# Mutating an antibody Fv against a PqqD family protein

The starting design is an antibody Fv, modelled against a largely helical patch of a PqqD family protein from Parasphingorhabdus sp.

Target sequence: MATLRFGKLNLQRSPVSTDFDNKAYAVADGVSWTETGGDLVLFESKNGAYVGLNPTSSAIWRALIQGCSADEIVEKLVEQFNAETEILNQDVAQFLDQMVSRGLVLEIT

Starting design: VH: QVQLQESGPGLVKPSQTLSLTCTVSGYSEETIYRDNWIRQHPGKGLEWIGYIFYNGRTYYNPSLKSRVTISRDTSKNQFSLKLSSVTAADTAVYYCARKEEKIWYWGQGTLVTVSS VL: DVVMTQSPLSLPVTLGQPASISCRSSQSLLFSVDFYELEWFQQRPGQSPRLLIYGALNRASGVPDRFSGSGSGTDFTLKISRVEAEDVGVYYCYQKVTHPRTFGQGTKLEIK

The predicted pose of the binder on its target:
Amino acid sequence: MATLRFGKLNLQRSPVSTDFDNKAYAVADGVSWTETGGDLVLFESKNGAYVGLNPTSSAIWRALIQGCSADEIVEKLVEQFNAETEILNQDVAQFLDQMVSRGLVLEIT
Amino acid sequence: QVQLQESGPGLVKPSQTLSLTCTVSGYSEETIYRDNWIRQHPGKGLEWIGYIFYNGRTYYNPSLKSRVTISRDTSKNQFSLKLSSVTAADTAVYYCARKEEKIWYWGQGTLVTVSS
Amino acid sequence: DVVMTQSPLSLPVTLGQPASISCRSSQSLLFSVDFYELEWFQQRPGQSPRLLIYGALNRASGVPDRFSGSGSGTDFTLKISRVEAEDVGVYYCYQKVTHPRTFGQGTKLEIK
Repeated sequence: MATLRFGKLNLQRSPVSTDFDNKAYAVADGVSWTETGGDLVLFESKNGAYVGLNPTSSAIWRALIQGCSADEIVEKLVEQFNAETEILNQDVAQFLDQMVSRGLVLEIT
Repeated sequence: QVQLQESGPGLVKPSQTLSLTCTVSGYSEETIYRDNWIRQHPGKGLEWIGYIFYNGRTYYNPSLKSRVTISRDTSKNQFSLKLSSVTAADTAVYYCARKEEKIWYWGQGTLVTVSS
Repeated sequence: DVVMTQSPLSLPVTLGQPASISCRSSQSLLFSVDFYELEWFQQRPGQSPRLLIYGALNRASGVPDRFSGSGSGTDFTLKISRVEAEDVGVYYCYQKVTHPRTFGQGTKLEIK
């Protein structure tokens, strides 16, 4: 399960979170999704896997499919939540890293 | 307290390039923001022209894409609009506006008239 | 492009009475639960626009509590509980779910 944690994370920011400017992300082929009670469930057809997203991860995913950059996603999260920008940068970076490592999202240079 | 002020010619001839500068003054702790250009034709509503994101990435209204350039000079705290090949249809009040986290700062607007 | 449709386009209101402005989008503006990528702006005569509501539901800093936003999905409403003389102007909804950013046509509020 992909999960973001707000207010719990280490206050030290990830050194790589500011590098979002140089990276783009796209949903991988063979990934589909459906809404379930306001949350998303992803289906990855290659492995037949289901991945449930919590509310925050679902918001990040919705912004990704609308073509938002990671910077834009952080801005949208900052607008909604009272967490510090550095924490939200780290959360988005961790989410994207997990999605890329699972083959659900592709990093595009 | 961020303040924005538009500057540039109020009259531009058809086929020329409309060029406006927005000067940003004051201080904000916010590091993520969008610097917008928005216009309003006489007696009409608001039209988004585009913005430049804090990291330099630009986004333009497709209806104007081939004619519009937005740029930034961080050393002068300025961002600029260039709109090429103008016609009378480009006559409008032009606003610069900065969108921060939960705050919009707007310039006072400047009327640009395109006329021979 | 996301089309934003406001109604009514002209709204005469008696001073002290409520006012309601509708905005409908051509696609969902959902970002997260109870947070939609929709904003409401007020433009008083001769002035620049001013943010009233963000996230469809949240009053911006310094905005009087007689203003409120509601709605979900594609249907949104701005309400003024008791119209004051200073509320005269044009009101715009604005979507920021995707590019290009788009405004509604505007609703002109007048005191009759």

The prefixes H: and L: mark the binder's heavy and light chains, each numbered sequentially; unprefixed residues belong to the target. The heavy chain faces an acidic helix carrying D71, E72, E75 and E79. The light chain meets K76 and Q80 there, and A59, R62 and Q66 on a neighboring helix.

Nothing here is assayed: all structures and binding effects are model predictions. Each design is compared with the parent sequence, the best so far, and its mutations carry forward only where stated.

## H:F53W

Might the H:F53W variant be expected to bind more poorly?

Yes, far poorer binding is expected. In CDR-H2, H:F53 lies against D71, E72 and E75. With tryptophan, the complex cannot be modelled reliably, perhaps because the larger ring does not fit.

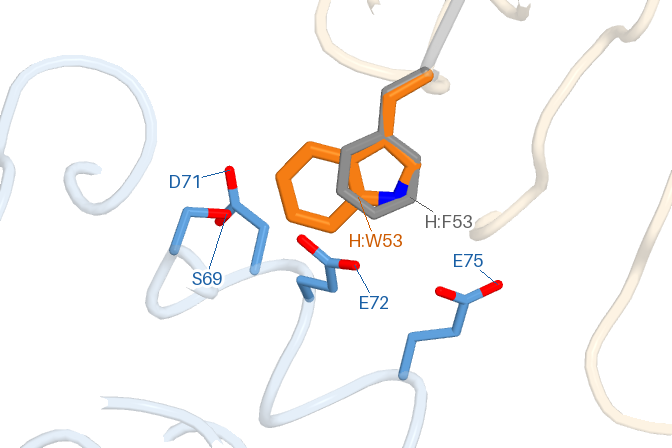
H:F53W overlaid on the parent's pose near D71, E72 and E75, with the old side chain gray, the new one orange and target residues blue. Only one of the repeated predictions is pictured each time, with dashes for its possible hydrogen bonds; a bond that most other predictions lack is treated as absent in the text.

## L:S32V

Does the L:S32V variant gain or lose affinity against the parent sequence?

It is predicted to lose a great deal. L:S32, in CDR-L1, hydrogen-bonds to Q80, and the variant finds no dependable placement. Valine lacks the hydroxyl and adds branched bulk; either could be responsible.

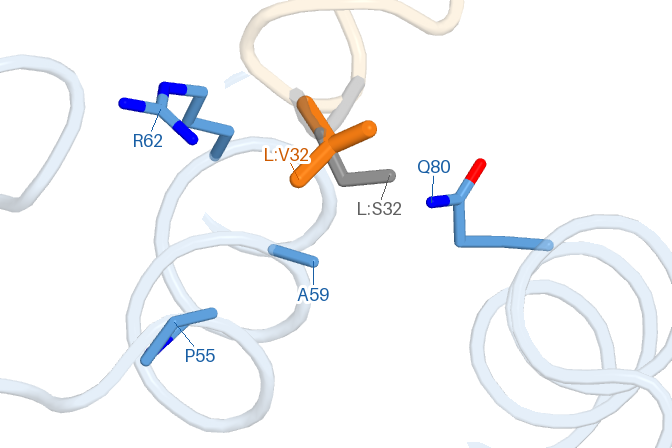
L:S32V near P55, A59, R62 and Q80.

## H:K102F

Does H:K102F reduce the binder's affinity?

Yes, sharply, by prediction. H:K102, in CDR-H3, rests on E79 and hydrogen-bonds to N82. Phenylalanine leaves the binding mode uncertain, plausibly because it offers this acidic, polar site neither positive charge nor a side-chain donor.

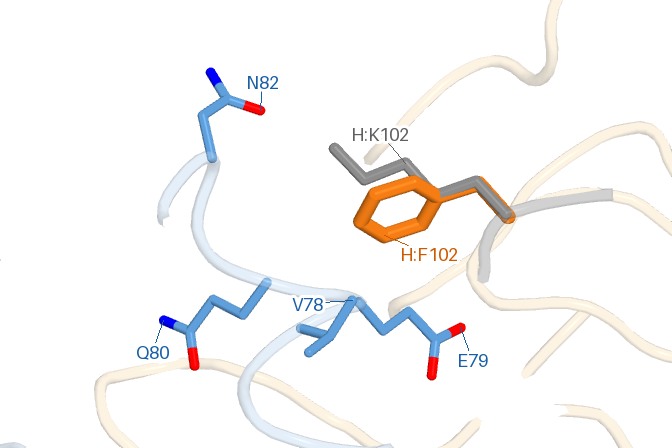
H:K102F overlaid on the parent's pose near E79 and N82.

## H:K102R

Is the H:K102R variant a gain or a loss for binding?

Seemingly a gain, as modelled. Arginine preserves lysine's contacts with E79 and N82 and adds hydrogen bonds to the backbone of E79 and Q80. The extra donors of its guanidinium group probably outweigh the lost links of H:R57 to D21 and L:R101 to E72. This design becomes the parent sequence.

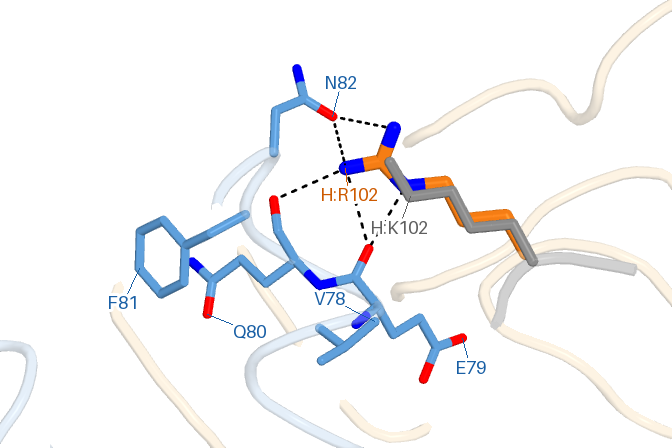
H:K102R near E79, Q80 and N82.

## H:N55L

Does H:N55L raise binding?

It doesn't; predicted binding is flat. Leucine trades the hydrogen bonds from this CDR-H2 asparagine to D21 and D71 for packing against D71. H:Y54 lets go of D71, while H:Y59 settles on E72 and L:V97 on Q66, so the changes may cancel.

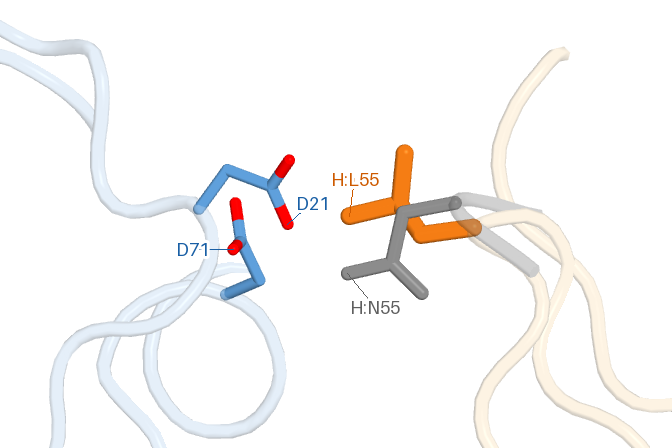
H:N55L near D21 and D71.

## L:F31L

Might the L:F31L variant be expected to bind more poorly?

No; it should bind better. In CDR-L1, L:F31 sits between the helices, against A59, A63, K76 and L77. Leucine keeps A59, K76 and the backbone hydrogen bond to R62, but gives up A63 and L77. Less packing does not explain a gain, though a smaller hydrophobic group may fit with less strain. The mutation joins the parent sequence.

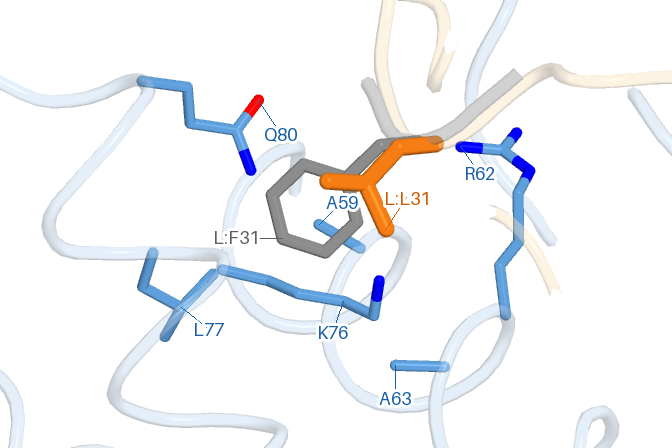
L:F31L near A59, R62, A63, K76 and L77.

## H:F53M

Does the H:F53M variant gain or lose affinity?

It loses predicted affinity. Methionine still reaches D71 and E72 but not E75, and H:Y54 loses its hydrogen bond to D71. A new bond from H:Y51 to E72 apparently cannot compensate. Taken with tryptophan, this suggests a site suited to phenylalanine's size and flat shape.

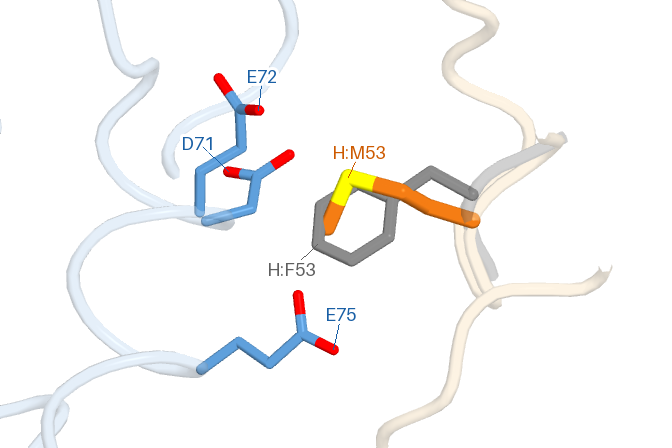
H:F53M near D71, E72 and E75.

## L:E37R

Does L:E37R reduce the binder's affinity?

Yes, the computed reduction is large. L:E37, in CDR-L1, packs and forms a salt bridge with K76, despite the like charge of nearby E79. Arginine yields no trustworthy complex, probably because it replaces attraction to K76 with repulsion.

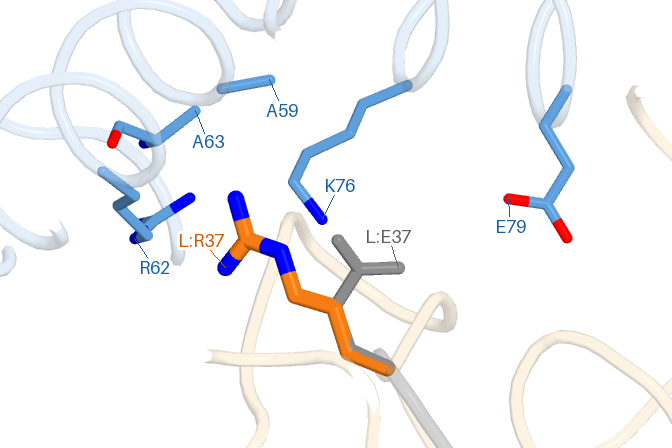
L:E37R overlaid on the parent's pose near R62, K76 and E79.

## L:L30I

Is the L:L30I variant a gain or a loss for binding?

A gain, according to the prediction. Both isomers lean on R62 from CDR-L1. Elsewhere, H:R57 gains a hydrogen bond to S69 and L:Q27 loses one to Q66, so the contacts give no clear reason. This design is the new parent sequence.

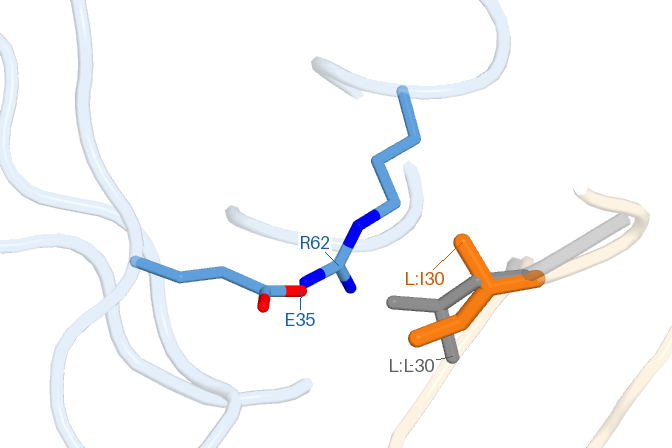
L:L30I near E35 and R62.

## L:V97Y

Does L:V97Y raise binding?

It doesn't; it is predicted to lower it. Valine and tyrosine both touch Q66 from CDR-L3. The ring brings no new partner and may simply be awkward to accommodate.

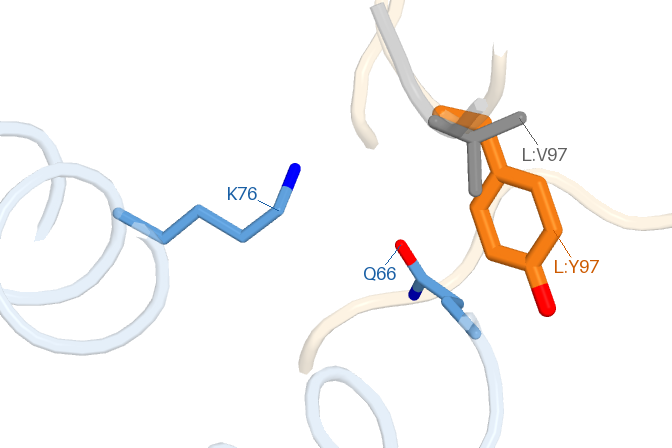
L:V97Y near Q66 and K76.

## L:A56G

Might the L:A56G variant be expected to bind more poorly?

No; binding should be similar. Neither residue makes lasting contact with the target from this CDR-L2 position, so removing the methyl group presumably matters little.

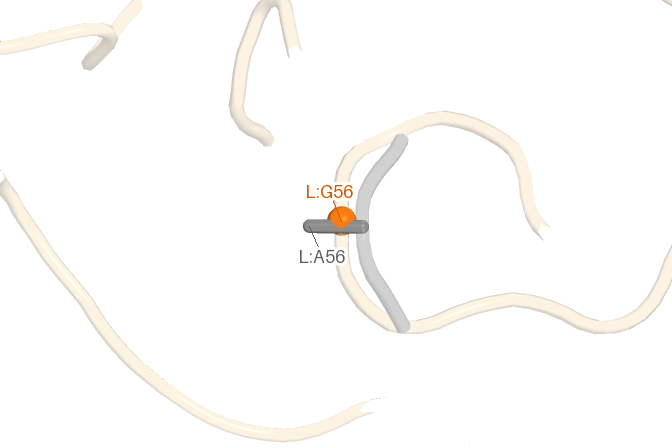
L:A56G, with no target residue close enough to draw.

## H:Y51R

Does the H:Y51R variant gain or lose affinity?

Neither; predicted affinity is conserved. H:Y51, in CDR-H2, only grazes E72, whereas arginine forms salt bridges with E72 and E75. H:R34 and H:R57 gain salt bridges too, but H:F53 slips off E72, and hydrogen bonds to D71 and S69 disappear. Those losses, and the cost of stripping water from charges, may offset the additions.

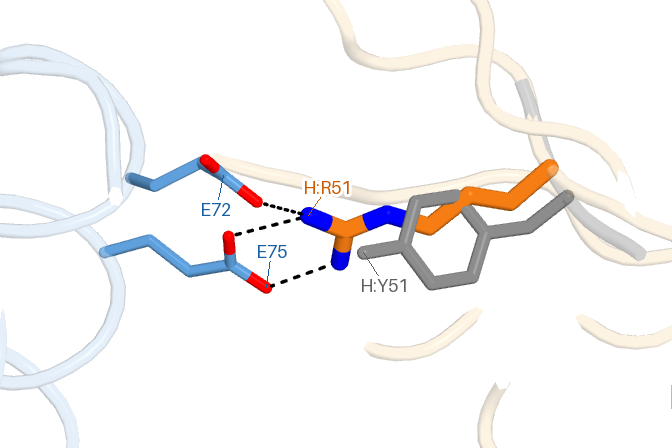
H:Y51R near E72 and E75.

## L:E37P

Does L:E37P reduce the binder's affinity?

Yes, a steep drop is predicted. Proline removes the carboxylate that pairs with K76 and may distort CDR-L1; no convincing binding geometry emerges. Since arginine fares similarly, the missing salt bridge is a likely common cause.

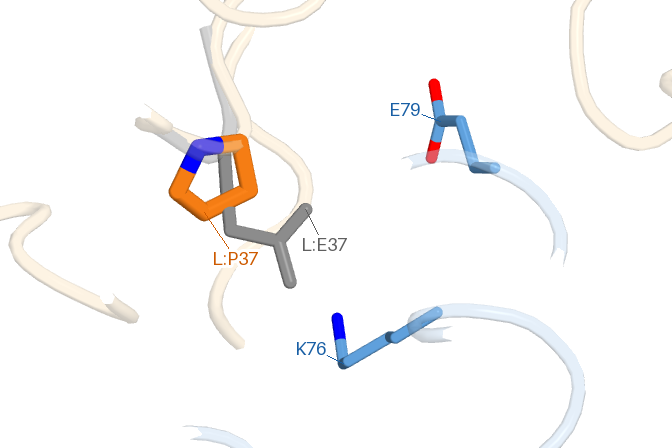
L:E37P overlaid on the parent's pose near K76 and E79.

## L:F35V

Is the L:F35V variant a gain or a loss for binding?

Seemingly neither; the model calls it a wash. L:F35, in CDR-L1, covers E79 and Q80, while valine reaches only Q80. L:S32 shifts from Q80 to A59 and the P55 backbone, and the L:Y36 backbone bonds to Q80 instead. This rearrangement may make up for the missing ring.

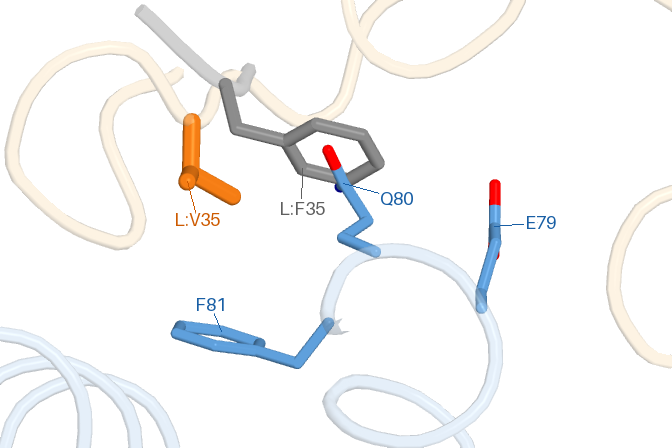
L:F35V near E79, Q80 and F81.

## H:R34S/H:E101V

Does H:R34S/H:E101V raise binding?

It does, by prediction. In CDR-H1, serine gives up arginine's salt bridge and scarcely reaches E75. In CDR-H3, valine packs against V78 as glutamate did, plausibly a better match for a hydrophobic residue amid acidic neighbors. H:R57 gains a salt bridge with D71 and a hydrogen bond to the F20 backbone, and H:Y59 bonds to S69, while H:Y54 releases D71 and H:R102 releases N82. Neither mutation can be credited alone; both enter the parent sequence.

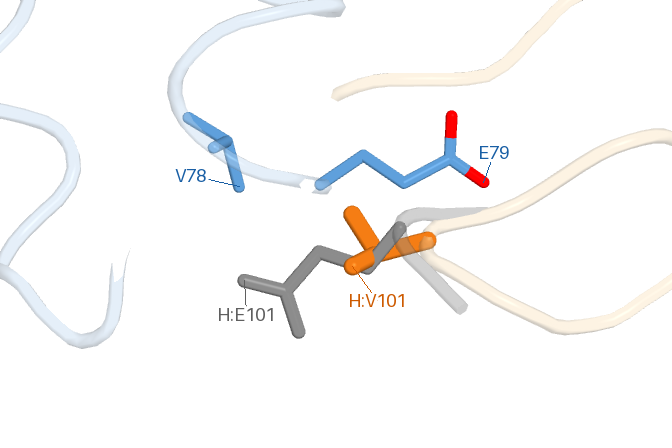
H:E101V near V78 and E79.

## H:Y51H

Might the H:Y51H variant be expected to bind more poorly?

No; similar binding is expected. In the current parent sequence, H:Y51 hydrogen-bonds to E72. The shorter histidine hardly reaches it, but H:Y59 supplies a replacement bond, which may explain the tolerance.

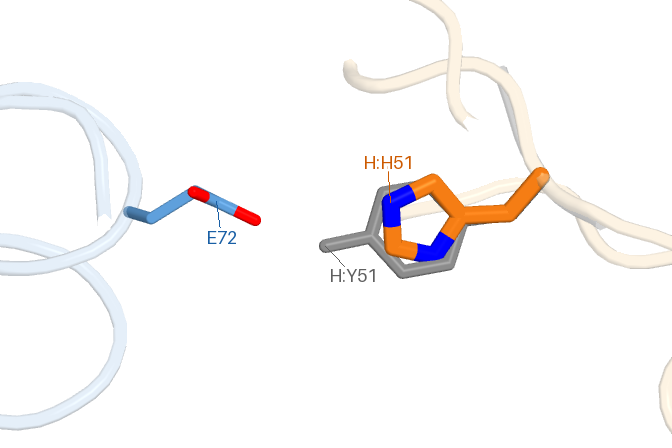
H:Y51H near E72.

## H:I32Y

Does the H:I32Y variant gain or lose affinity?

Neither, as computed. Tyrosine extends this CDR-H1 position's packing from E75 to V74 and T85. H:R102 regains N82, while H:R57 loses the F20 backbone. Wider coverage here brings no evident benefit.

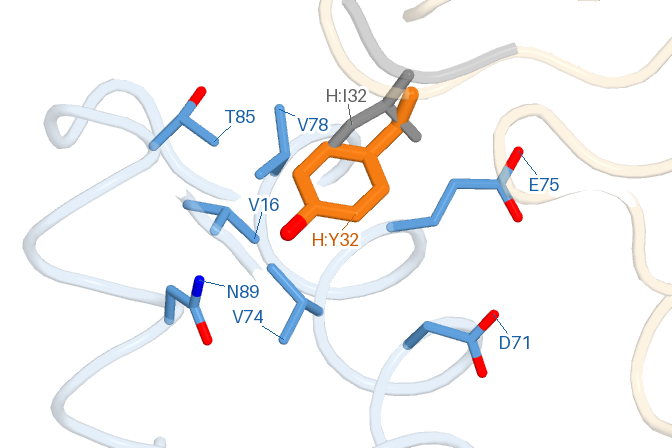
H:I32Y near V74, E75 and T85.

## L:F35Q

Does L:F35Q reduce the binder's affinity?

Yes, a reduction is predicted, even though H:K99 gains a salt bridge with E75. Like valine, glutamine keeps Q80 and loses E79. Because valine is tolerated, the likelier problem is placing a polar group where a hydrophobic one fits.

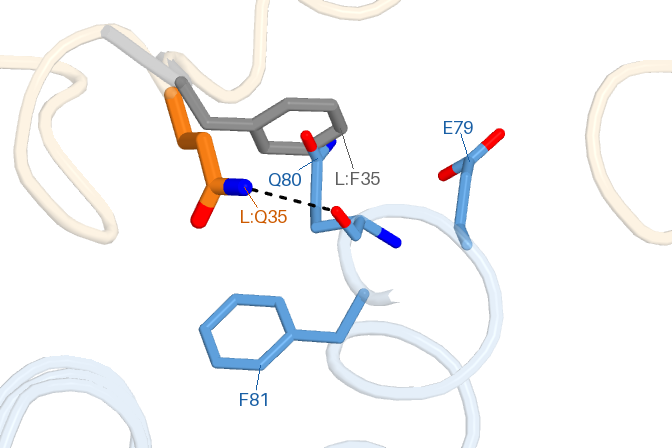
L:F35Q near E79, Q80 and F81.

## The resulting design

The best design carries H:R34S/H:E101V/H:K102R/L:L30I/L:F31L. It is predicted to bind far better than the start, with a confidently modelled interface.

Final sequence: VH: QVQLQESGPGLVKPSQTLSLTCTVSGYSEETIYSDNWIRQHPGKGLEWIGYIFYNGRTYYNPSLKSRVTISRDTSKNQFSLKLSSVTAADTAVYYCARKEVRIWYWGQGTLVTVSS VL: DVVMTQSPLSLPVTLGQPASISCRSSQSLILSVDFYELEWFQQRPGQSPRLLIYGALNRASGVPDRFSGSGSGTDFTLKISRVEAEDVGVYYCYQKVTHPRTFGQGTKLEIK

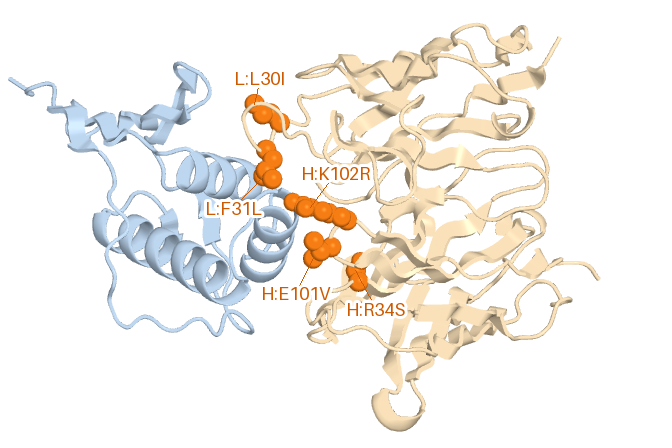
The whole final complex, with the target pale blue, the binder pale orange and side chains that differ from the start as orange spheres.

## What this target wants

Along the acidic helix, the predictions favor phenylalanine at H:53 against D71, E72 and E75, arginine at H:102 beside E79, and glutamate at L:37 to pair with K76. They also favor serine at L:32, facing Q80. Salt bridges from H:R57 to D71, H:K99 and L:K96 to E79, and L:R101 to E72 complete the modelled network, though these positions are untested.

For packing, the predictions favor modest hydrophobic side chains: isoleucine at L:30 on R62, leucine at L:31 between the helices, and valine at L:97 on Q66. L:35 accepts phenylalanine or valine. Valine at H:101, against V78, is supported only together with serine at H:34. H:32, H:51, H:55 and L:56 tolerate the substitutions tried.

The predictions argue against bulkier rings at H:53 and L:97, methionine at H:53, phenylalanine at H:102, valine at L:32, glutamine at L:35, and removing the acid opposite K76. Extra salt bridges or broader packing do not by themselves ensure better predicted binding.